The target is a bacterial IPExxxVDY family protein.

Target sequence: MAVHKLVLEDVFDEVTFTLIAIHCSIKDYRLAYLLNKNLGIRLARKASDLDFSVFNSMYSIFEWEDCKHMATWSLVSNICKTEILQEVNFKSLFDTQEKIIKTNYLIPEYKSVNYFLKIENEYHSGNEKYILDSILKIPQVVTAFSVDTALLKSKDNLIFS

Starting minibinder sequence: MSKYFKLFKEAGMSYEDMINIVFQYVPDDQAQEMLNAYSREDEDIEEKFERIFDENEDRLDENEEEVEEKLEERLEWKAEREQ

Predicted structure:
Amino acid sequence: MAVHKLVLEDVFDEVTFTLIAIHCSIKDYRLAYLLNKNLGIRLARKASDLDFSVFNSMYSIFEWEDCKHMATWSLVSNICKTEILQEVNFKSLFDTQEKIIKTNYLIPEYKSVNYFLKIENEYHSGNEKYILDSILKIPQVVTAFSVDTALLKSKDNLIFS
Amino acid sequence: MSKYFKLFKEAGMSYEDMINIVFQYVPDDQAQEMLNAYSREDEDIEEKFERIFDENEDRLDENEEEVEEKLEERLEWKAEREQ
Repeated sequence: MAVHKLVLEDVFDEVTFTLIAIHCSIKDYRLAYLLNKNLGIRLARKASDLDFSVFNSMYSIFEWEDCKHMATWSLVSNICKTEILQEVNFKSLFDTQEKIIKTNYLIPEYKSVNYFLKIENEYHSGNEKYILDSILKIPQVVTAFSVDTALLKSKDNLIFS
Repeated sequence: MSKYFKLFKEAGMSYEDMINIVFQYVPDDQAQEMLNAYSREDEDIEEKFERIFDENEDRLDENEEEVEEKLEERLEWKAEREQ
């Protein structure tokens, strides 16, 4: 008698990646440039942002496919702020509009993080320390740290197709 | 041709040098275009950079002293490294 267990082929997604959180308030393309310079990589902005239309939020993504090492590097923004103009009082001589800032997060469990650097299929298992050290040398970076992706609830938001 | 693009080319500045000096003076979308053209090694990178410099000549003129100072600093750095 054979007992067949349900085989979920997609459950064995062996795509592992290195994830580095970056506290840095400069604009995304400036950080991408500094990362390129300090790490010797070639991040470029993708034509389409990460679009989470259900939450009405979009996040910039910069990517470099290192074909030599079969690795993909991605810099993604974590914070999406949108301004919603709302009419507060129409009885005054002047229109009174209140700006309401709606903030959404790609990875809500890390709301203070500005950017994530994701590295897929990294050949150099020890390279994470070098990468972190190089990022931390950038004067505009406040801090950076590795994220344990096994504990990350929103990990699926970092699977780009 | 923009006077600044011509100046930088005659000074032997690479496209990376141009980004390093000019990035803060151009609009965000054009700065990103320069980054992408350089990162991807676009075949038309010269045409893109020349156009961006031309479209931003007024902004570069408003910051001429600072731009020239950064250019001189970069030239000095290059000269020291080549000794």

All structures and outcomes here come from computation, not from measurement.

## Mutant 1: N20Y+N36D

In the starting design, our first parent, binder N20 grazes target Y33 and K37. Binder N36 rests against target A44 and hydrogen-bonds to the backbone of target R45. Does N20Y+N36D gain or lose affinity?

Prediction: It loses a great deal, and the parent stays. The mutant has no reliable pose to inspect, so either the bulky ring or the new charge could be responsible.

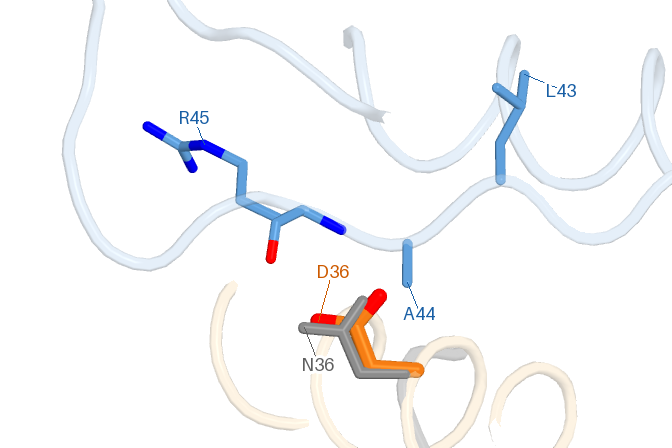
N36D laid onto the parent's pose, with the old side chain gray, the new one orange, and target L43, A44 and R45 blue. The close-ups each come from a single predicted structure, whose polar contacts are dashed; the discussion ignores those that don't recur across predictions.

## Mutant 2: D28P+L35I

Binder D28, in helix 3, lies against target K27 and Y29, forming a salt bridge with the first and a hydrogen bond with the second. Binder L35 touches target Y29, Y33 and F62. What does D28P+L35I do to affinity?

Prediction: It lowers it sharply, leaving no dependable pose. Proline removes the charge and can disturb a helix, while isoleucine branches near the backbone and may fit the aromatic patch poorly. Their effects cannot be separated.

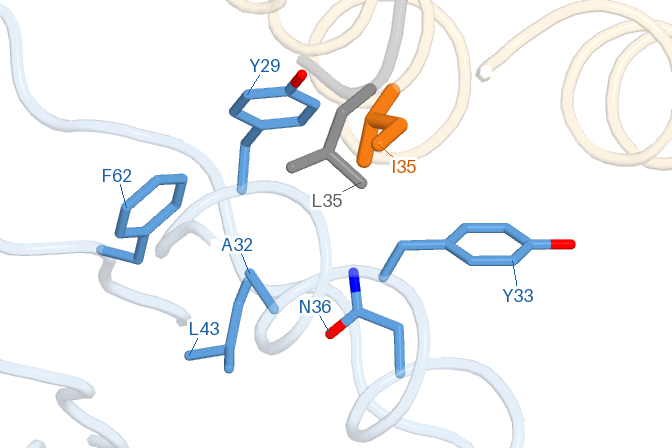
L35I laid onto the parent's pose, near target Y29, Y33 and F62.

## Mutant 3: Q24D

Binder Q24 sits in a loop and only brushes target R30. How does Q24D fare compared with the parent?

Prediction: It fares better and becomes the parent. D24 forms a salt bridge with target R30. The likely reason for the gain is that a negative carboxylate attracts this positive arginine more than a neutral amide does.

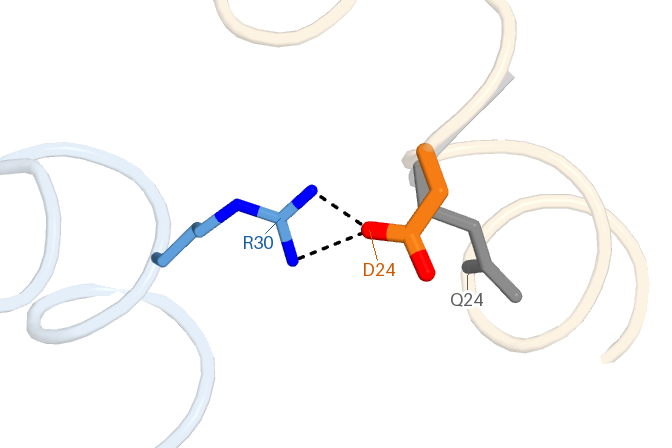
Q24D beside target R30.

## Mutant 4: N20Y+E41Q

In this parent, N20 of helix 2 leans on target Y33 and hydrogen-bonds to it. Binder E41, in a loop, lies against target R42 in a salt bridge. Is binding worse or better with N20Y+E41Q?

Prediction: Neither; it is about the same, and the parent stays. Y20 and Q41 only skim their respective partners, and binder R74 comes near the similarly charged target K37. The lost contacts seem dispensable here, which shifts suspicion for mutant 1 toward N36D.

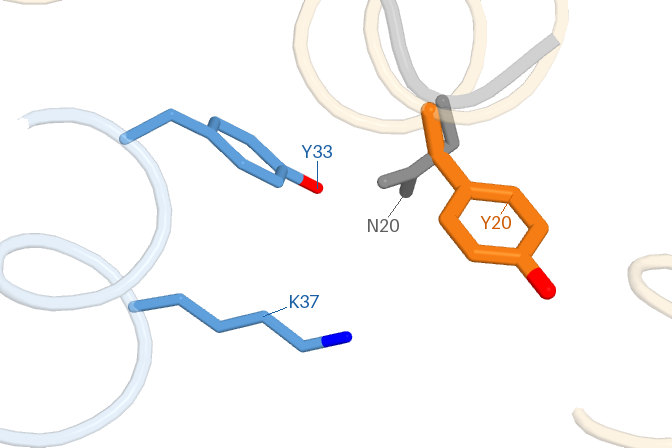
N20Y with target Y33 and K37.

## Mutant 5: E16Y+E41F

Binder E16, in helix 2, rests on target Y33, while binder E41 pairs with target R42. Does E16Y+E41F gain or lose affinity?

Prediction: It loses heavily and is set aside. Y16 touches target Y33 and K37, F41 lies against target R42, and binder F23 gains contact with target R30. The salt bridge at 41 is gone, but mutant 4 tolerates that, so the contacts do not explain the drop.

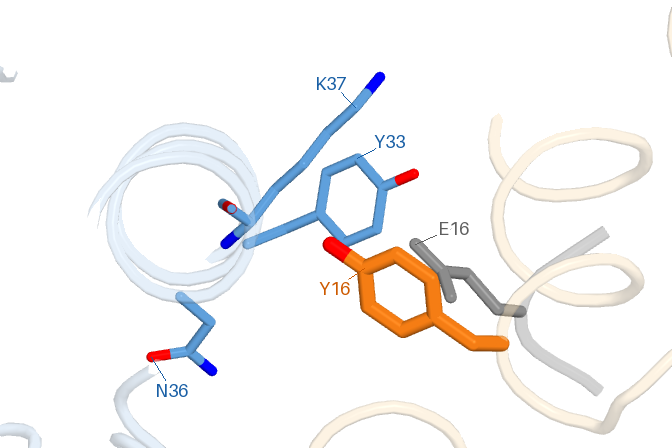
E16Y near target Y33, N36 and K37.

## Mutant 6: D28E+R74F

Binder D28 has its salt bridge to target K27 and its hydrogen bond to target Y29. Binder R74, in helix 4, makes no lasting target contact. What does D28E+R74F do to affinity?

Prediction: It raises it, and both swaps are carried forward. E28 keeps the salt bridge and packing but not the hydrogen bond, and F74 finds no steady partner. Binder E16 gains a backbone hydrogen bond with target Y33, while binder N20 loses its bond to that residue. Binder F23 and S39 add packing against target R30 and A44, respectively. These scattered adjustments may explain the gain, but neither swap can be credited alone.

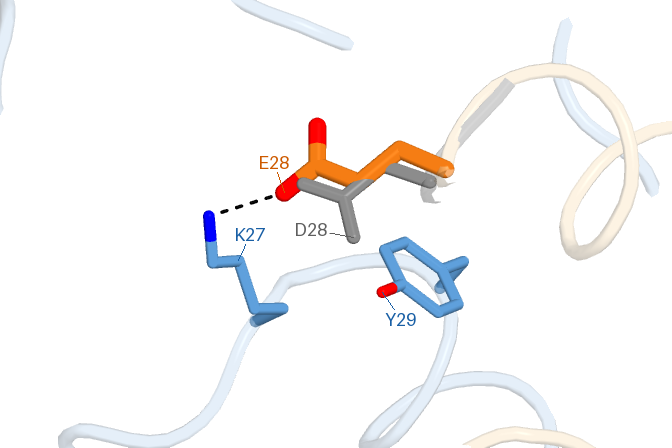
D28E with target K27 and Y29.

## Mutant 7: N20M+N36E

Binder N20 touches target Y33. Binder N36, in helix 3, fits against target A44 and R45 and hydrogen-bonds to the R45 backbone. How does N20M+N36E fare compared with the parent?

Prediction: It fares far worse, with no trustworthy pose. Glutamate is longer than asparagine and lacks its amide hydrogen-bond donor, which may matter so close to the target backbone. The methionine could also contribute.

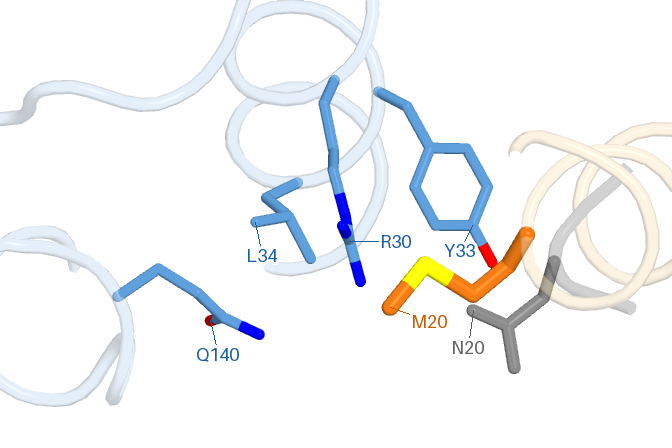
N20M among target R30, Y33, L34 and Q140.

## Mutant 8: S39D

Binder S39, in helix 3, hydrogen-bonds to target N36 and the backbone of target L43, and nestles against target R42 and A44. Is binding worse or better with S39D?

Prediction: Much worse, and no convincing pose emerges. Serine's small hydroxyl can both donate and accept hydrogen bonds. Aspartate is larger, charged and only an acceptor, so it probably cannot settle into this spot, even with an arginine nearby.

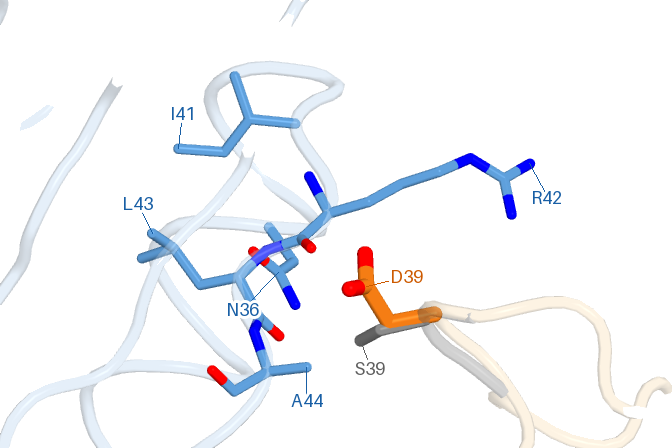
S39D laid onto the parent's pose, near target N36, R42, L43 and A44.

## Mutant 9: F23R

Binder F23, in helix 2, lies against target Y29, R30 and Y33. Does F23R gain or lose affinity?

Prediction: It loses a great deal, and its placement on the target is uncertain. Arginine probably gives up nonpolar packing against the tyrosines while bringing a positive charge next to target R30.

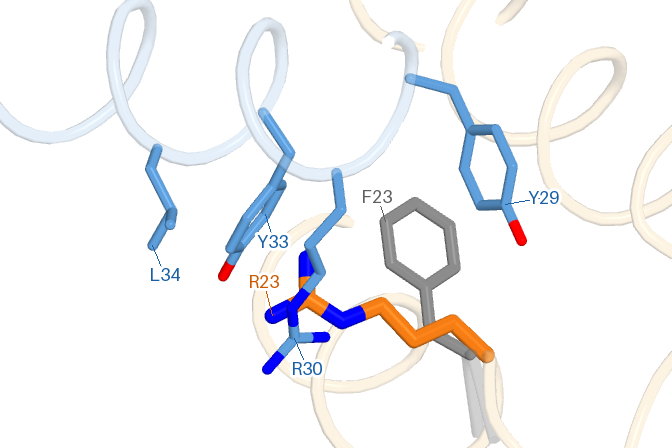
F23R laid onto the parent's pose, near target Y29, R30 and Y33.

## Mutant 10: Y38H+E41H

Binder Y38, in helix 3, lightly touches target R42, the salt-bridge partner of binder E41. What does Y38H+E41H do to affinity?

Prediction: It lowers it greatly, so the parent stays. H38 has no stable target contact, and H41 only grazes target R42. Since mutant 4 manages without the salt bridge, the tyrosine may matter more than its light contact suggests, or histidine may suit position 41 poorly.

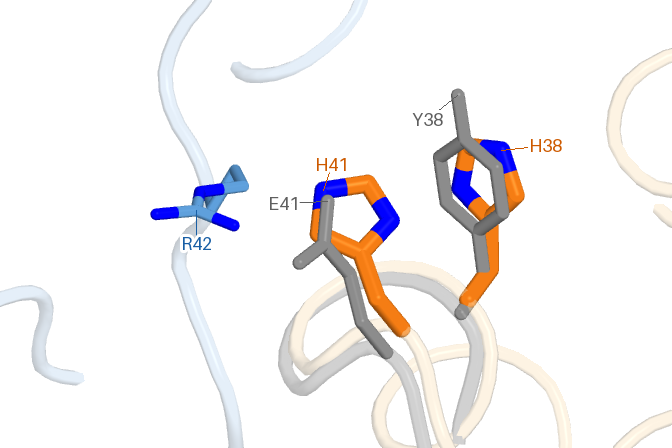
Y38H+E41H beside target R42.

## Mutant 11: F23M+Q32L

Binder F23 contacts target Y29, R30 and Y33. Binder Q32, in helix 3, touches target R45 and hydrogen-bonds to it. How does F23M+Q32L fare compared with the parent?

Prediction: It fares better and becomes the parent. M23 keeps the same partners, while L32 trades the hydrogen bond for packing across target Y29, R45 and F62. Binder N20 gains hydrogen bonding to target R30. In exchange, binder L35 leaves target Y29, and binder E28 leaves target K27 and sits near the negative target D28. Wider nonpolar coverage by leucine and the flexibility of methionine may outweigh those costs, though neither swap is tested alone.

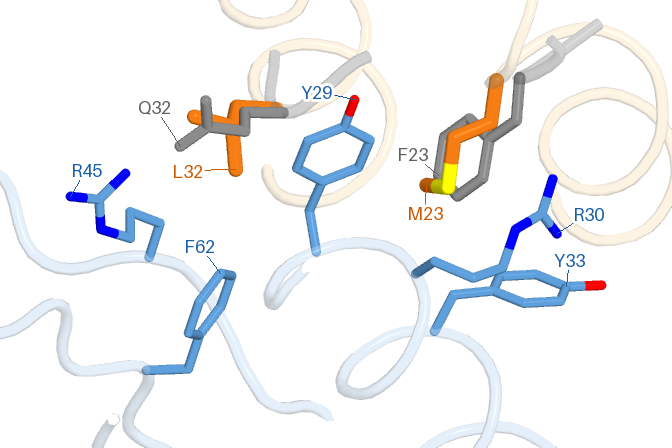
F23M+Q32L with target Y29, R30, Y33, R45 and F62.

## Mutant 12: I19F+N36D

Binder I19, in helix 2, rests on target Y33. Binder N36 still touches target A44 and R45 and bonds to the R45 backbone. Is binding worse or better with I19F+N36D?

Prediction: Far worse, without a reliable pose. An acid at binder position 36 again accompanies a large loss, although the bigger phenylalanine might also crowd target Y33.

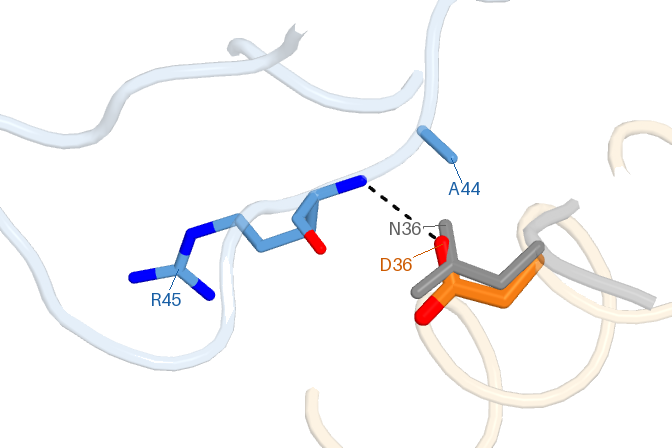
N36D beside target A44 and R45.

## Mutant 13: E28D+N36D

Binder E28 touches target Y29 and lies near the like charge of target D28, while binder N36 meets target A44 and R45. Does E28D+N36D gain or lose affinity?

Prediction: It loses heavily and is not kept. Binder D28 recovers its salt bridge to target K27 and hydrogen bond to target Y29. D36 retains contact with target A44 and the bond to the R45 backbone, but stops packing against R45. Binder M23 replaces N20 in hydrogen bonding to target R30, and binder L35 replaces L32 against target Y29. These exchanges do not clearly explain the loss; partly burying a charge at 36 might.

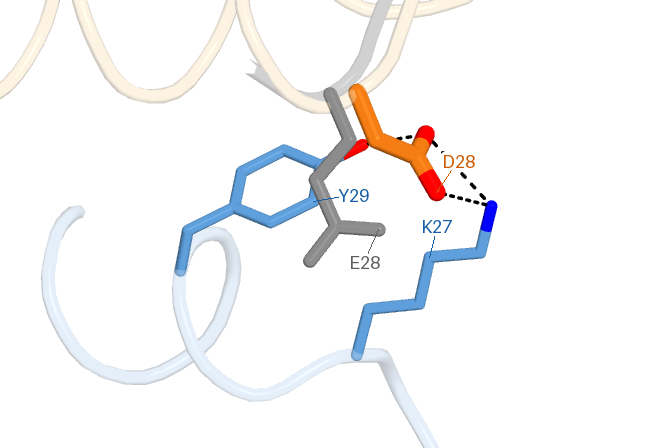
E28D with target K27 and Y29.

## Mutant 14: M23F+S39D

Binder M23 lies against target Y29, R30 and Y33, and binder S39 hydrogen-bonds to target N36 and the L43 backbone. What does M23F+S39D do to affinity?

Prediction: It lowers it steeply, leaving the pose unresolved. S39D is the likelier cause, since it does similar damage alone in mutant 8, whereas earlier parents accommodate F23.

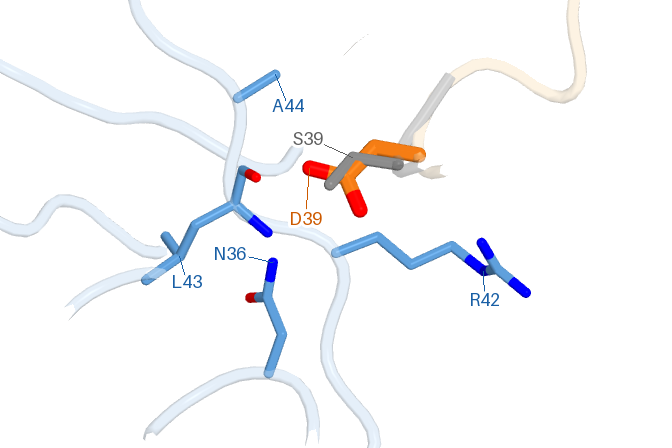
S39D laid onto the parent's pose, among target N36, R42, L43 and A44.

## Mutant 15: M23Y+N36D

Binder M23 meets the helical target residues Y29, R30 and Y33, and binder N36 meets the target loop at A44 and R45. How does M23Y+N36D fare compared with the parent?

Prediction: It fares much worse and cannot be placed reliably. Both regions of the interface change at once, so this mutant alone cannot show which swap costs more.

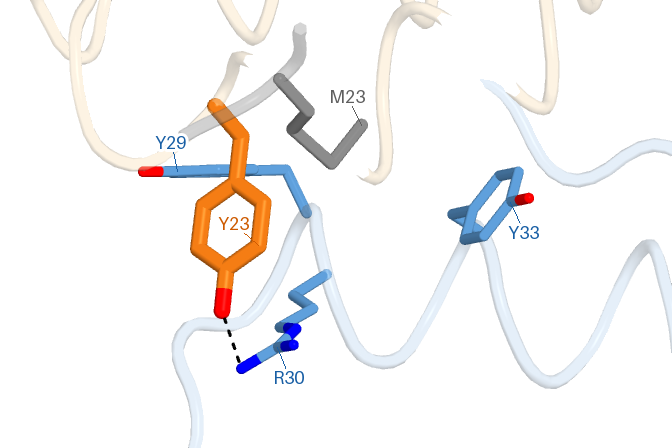
M23Y near target Y29, R30 and Y33.

## Mutant 16: M23Y

Here binder N36 is left intact, and only M23, the neighbor of target Y29, R30 and Y33, changes. Is binding worse or better with M23Y?

Prediction: Worse, and the parent stays. Y23 touches target R30 and Y33 but not Y29, which binder L35 now contacts. Binder N20 loses its hydrogen bonding to target R30. The rigid, hydroxyl-tipped ring probably fits less well than methionine. The loss is milder than in mutant 15, suggesting that N36D does harm of its own.

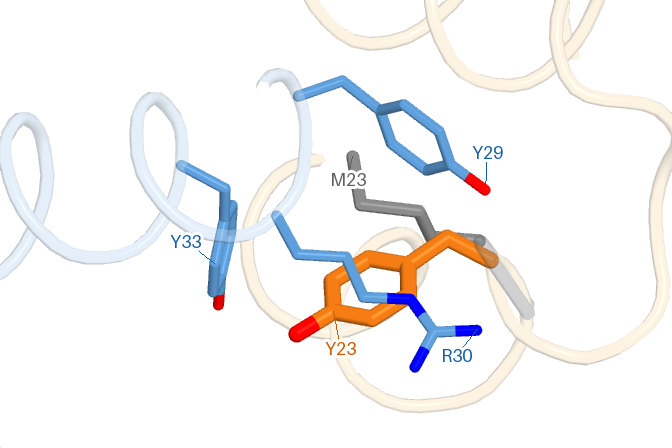
M23Y with target Y29, R30 and Y33.

## Mutant 17: E16K+D24S

Binder E16 rests on target Y33 and shares a backbone hydrogen bond with it. Binder D24 forms a salt bridge with target R30. Does E16K+D24S gain or lose affinity?

Prediction: It loses a great deal, with no credible pose, and the parent stays. Serine removes the charge favored in mutant 3, and lysine may be repelled by target K37. Either or both could account for the drop.

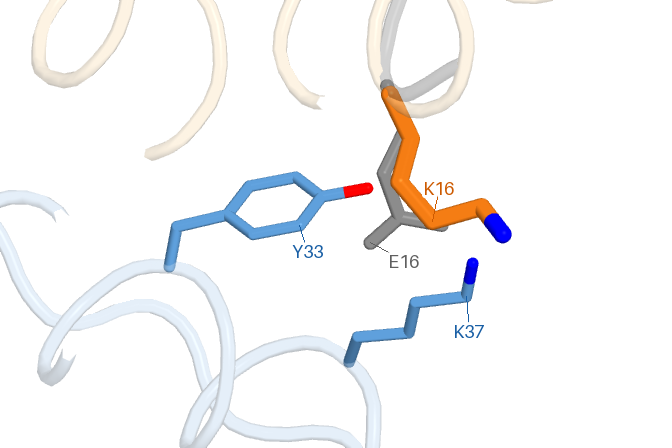
E16K laid onto the parent's pose, near target Y33 and K37.

## What the target wants

The best design is mutant 11, which carries F23M+Q24D+D28E+Q32L+R74F relative to the start. It is predicted to bind far better than the starting design, and its interface is modelled with confidence.

Final sequence: MSKYFKLFKEAGMSYEDMINIVMDYVPEDQALEMLNAYSREDEDIEEKFERIFDENEDRLDENEEEVEEKLEEFLEWKAEREQ

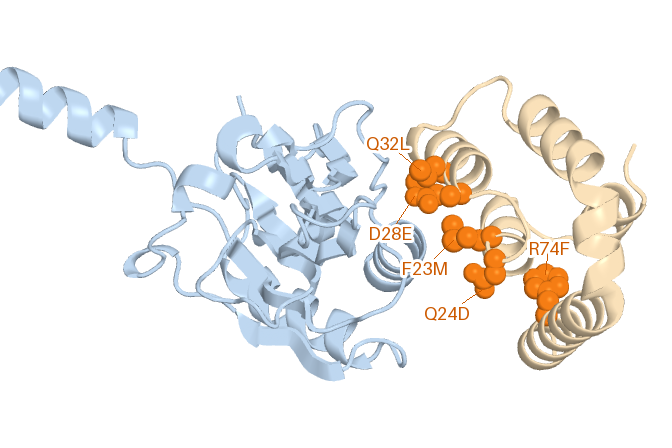
The whole final complex, with the target pale blue, the binder pale orange and the side chains that differ from the start as orange spheres.

The predictions favor nonpolar side chains over target Y29, Y33 and F62, supplied by binder I19, M23, A31, L32 and L35. Methionine at 23 and leucine at 32 are favored as a pair, while tyrosine and especially arginine at 23 are disfavored.

Along the target loop from R42 to R45, the predictions favor compact, neutral hydrogen-bonding side chains: asparagine at binder 36 and serine at 39, with binder Y38 and R40 alongside. Avoid aspartate at 39 and probably any acid at 36, although those at 36 appear only with other swaps.

The clearest predicted benefit from charge is aspartate at binder 24, facing target R30. The salt bridge from binder E41 appears optional, though mutants carrying phenylalanine or histidine there fare badly, and E28 and F74 are supported only together. The predictions also favor keeping binder E16 and Y38 and avoiding D28P+L35I, with the same caution that paired swaps share the blame.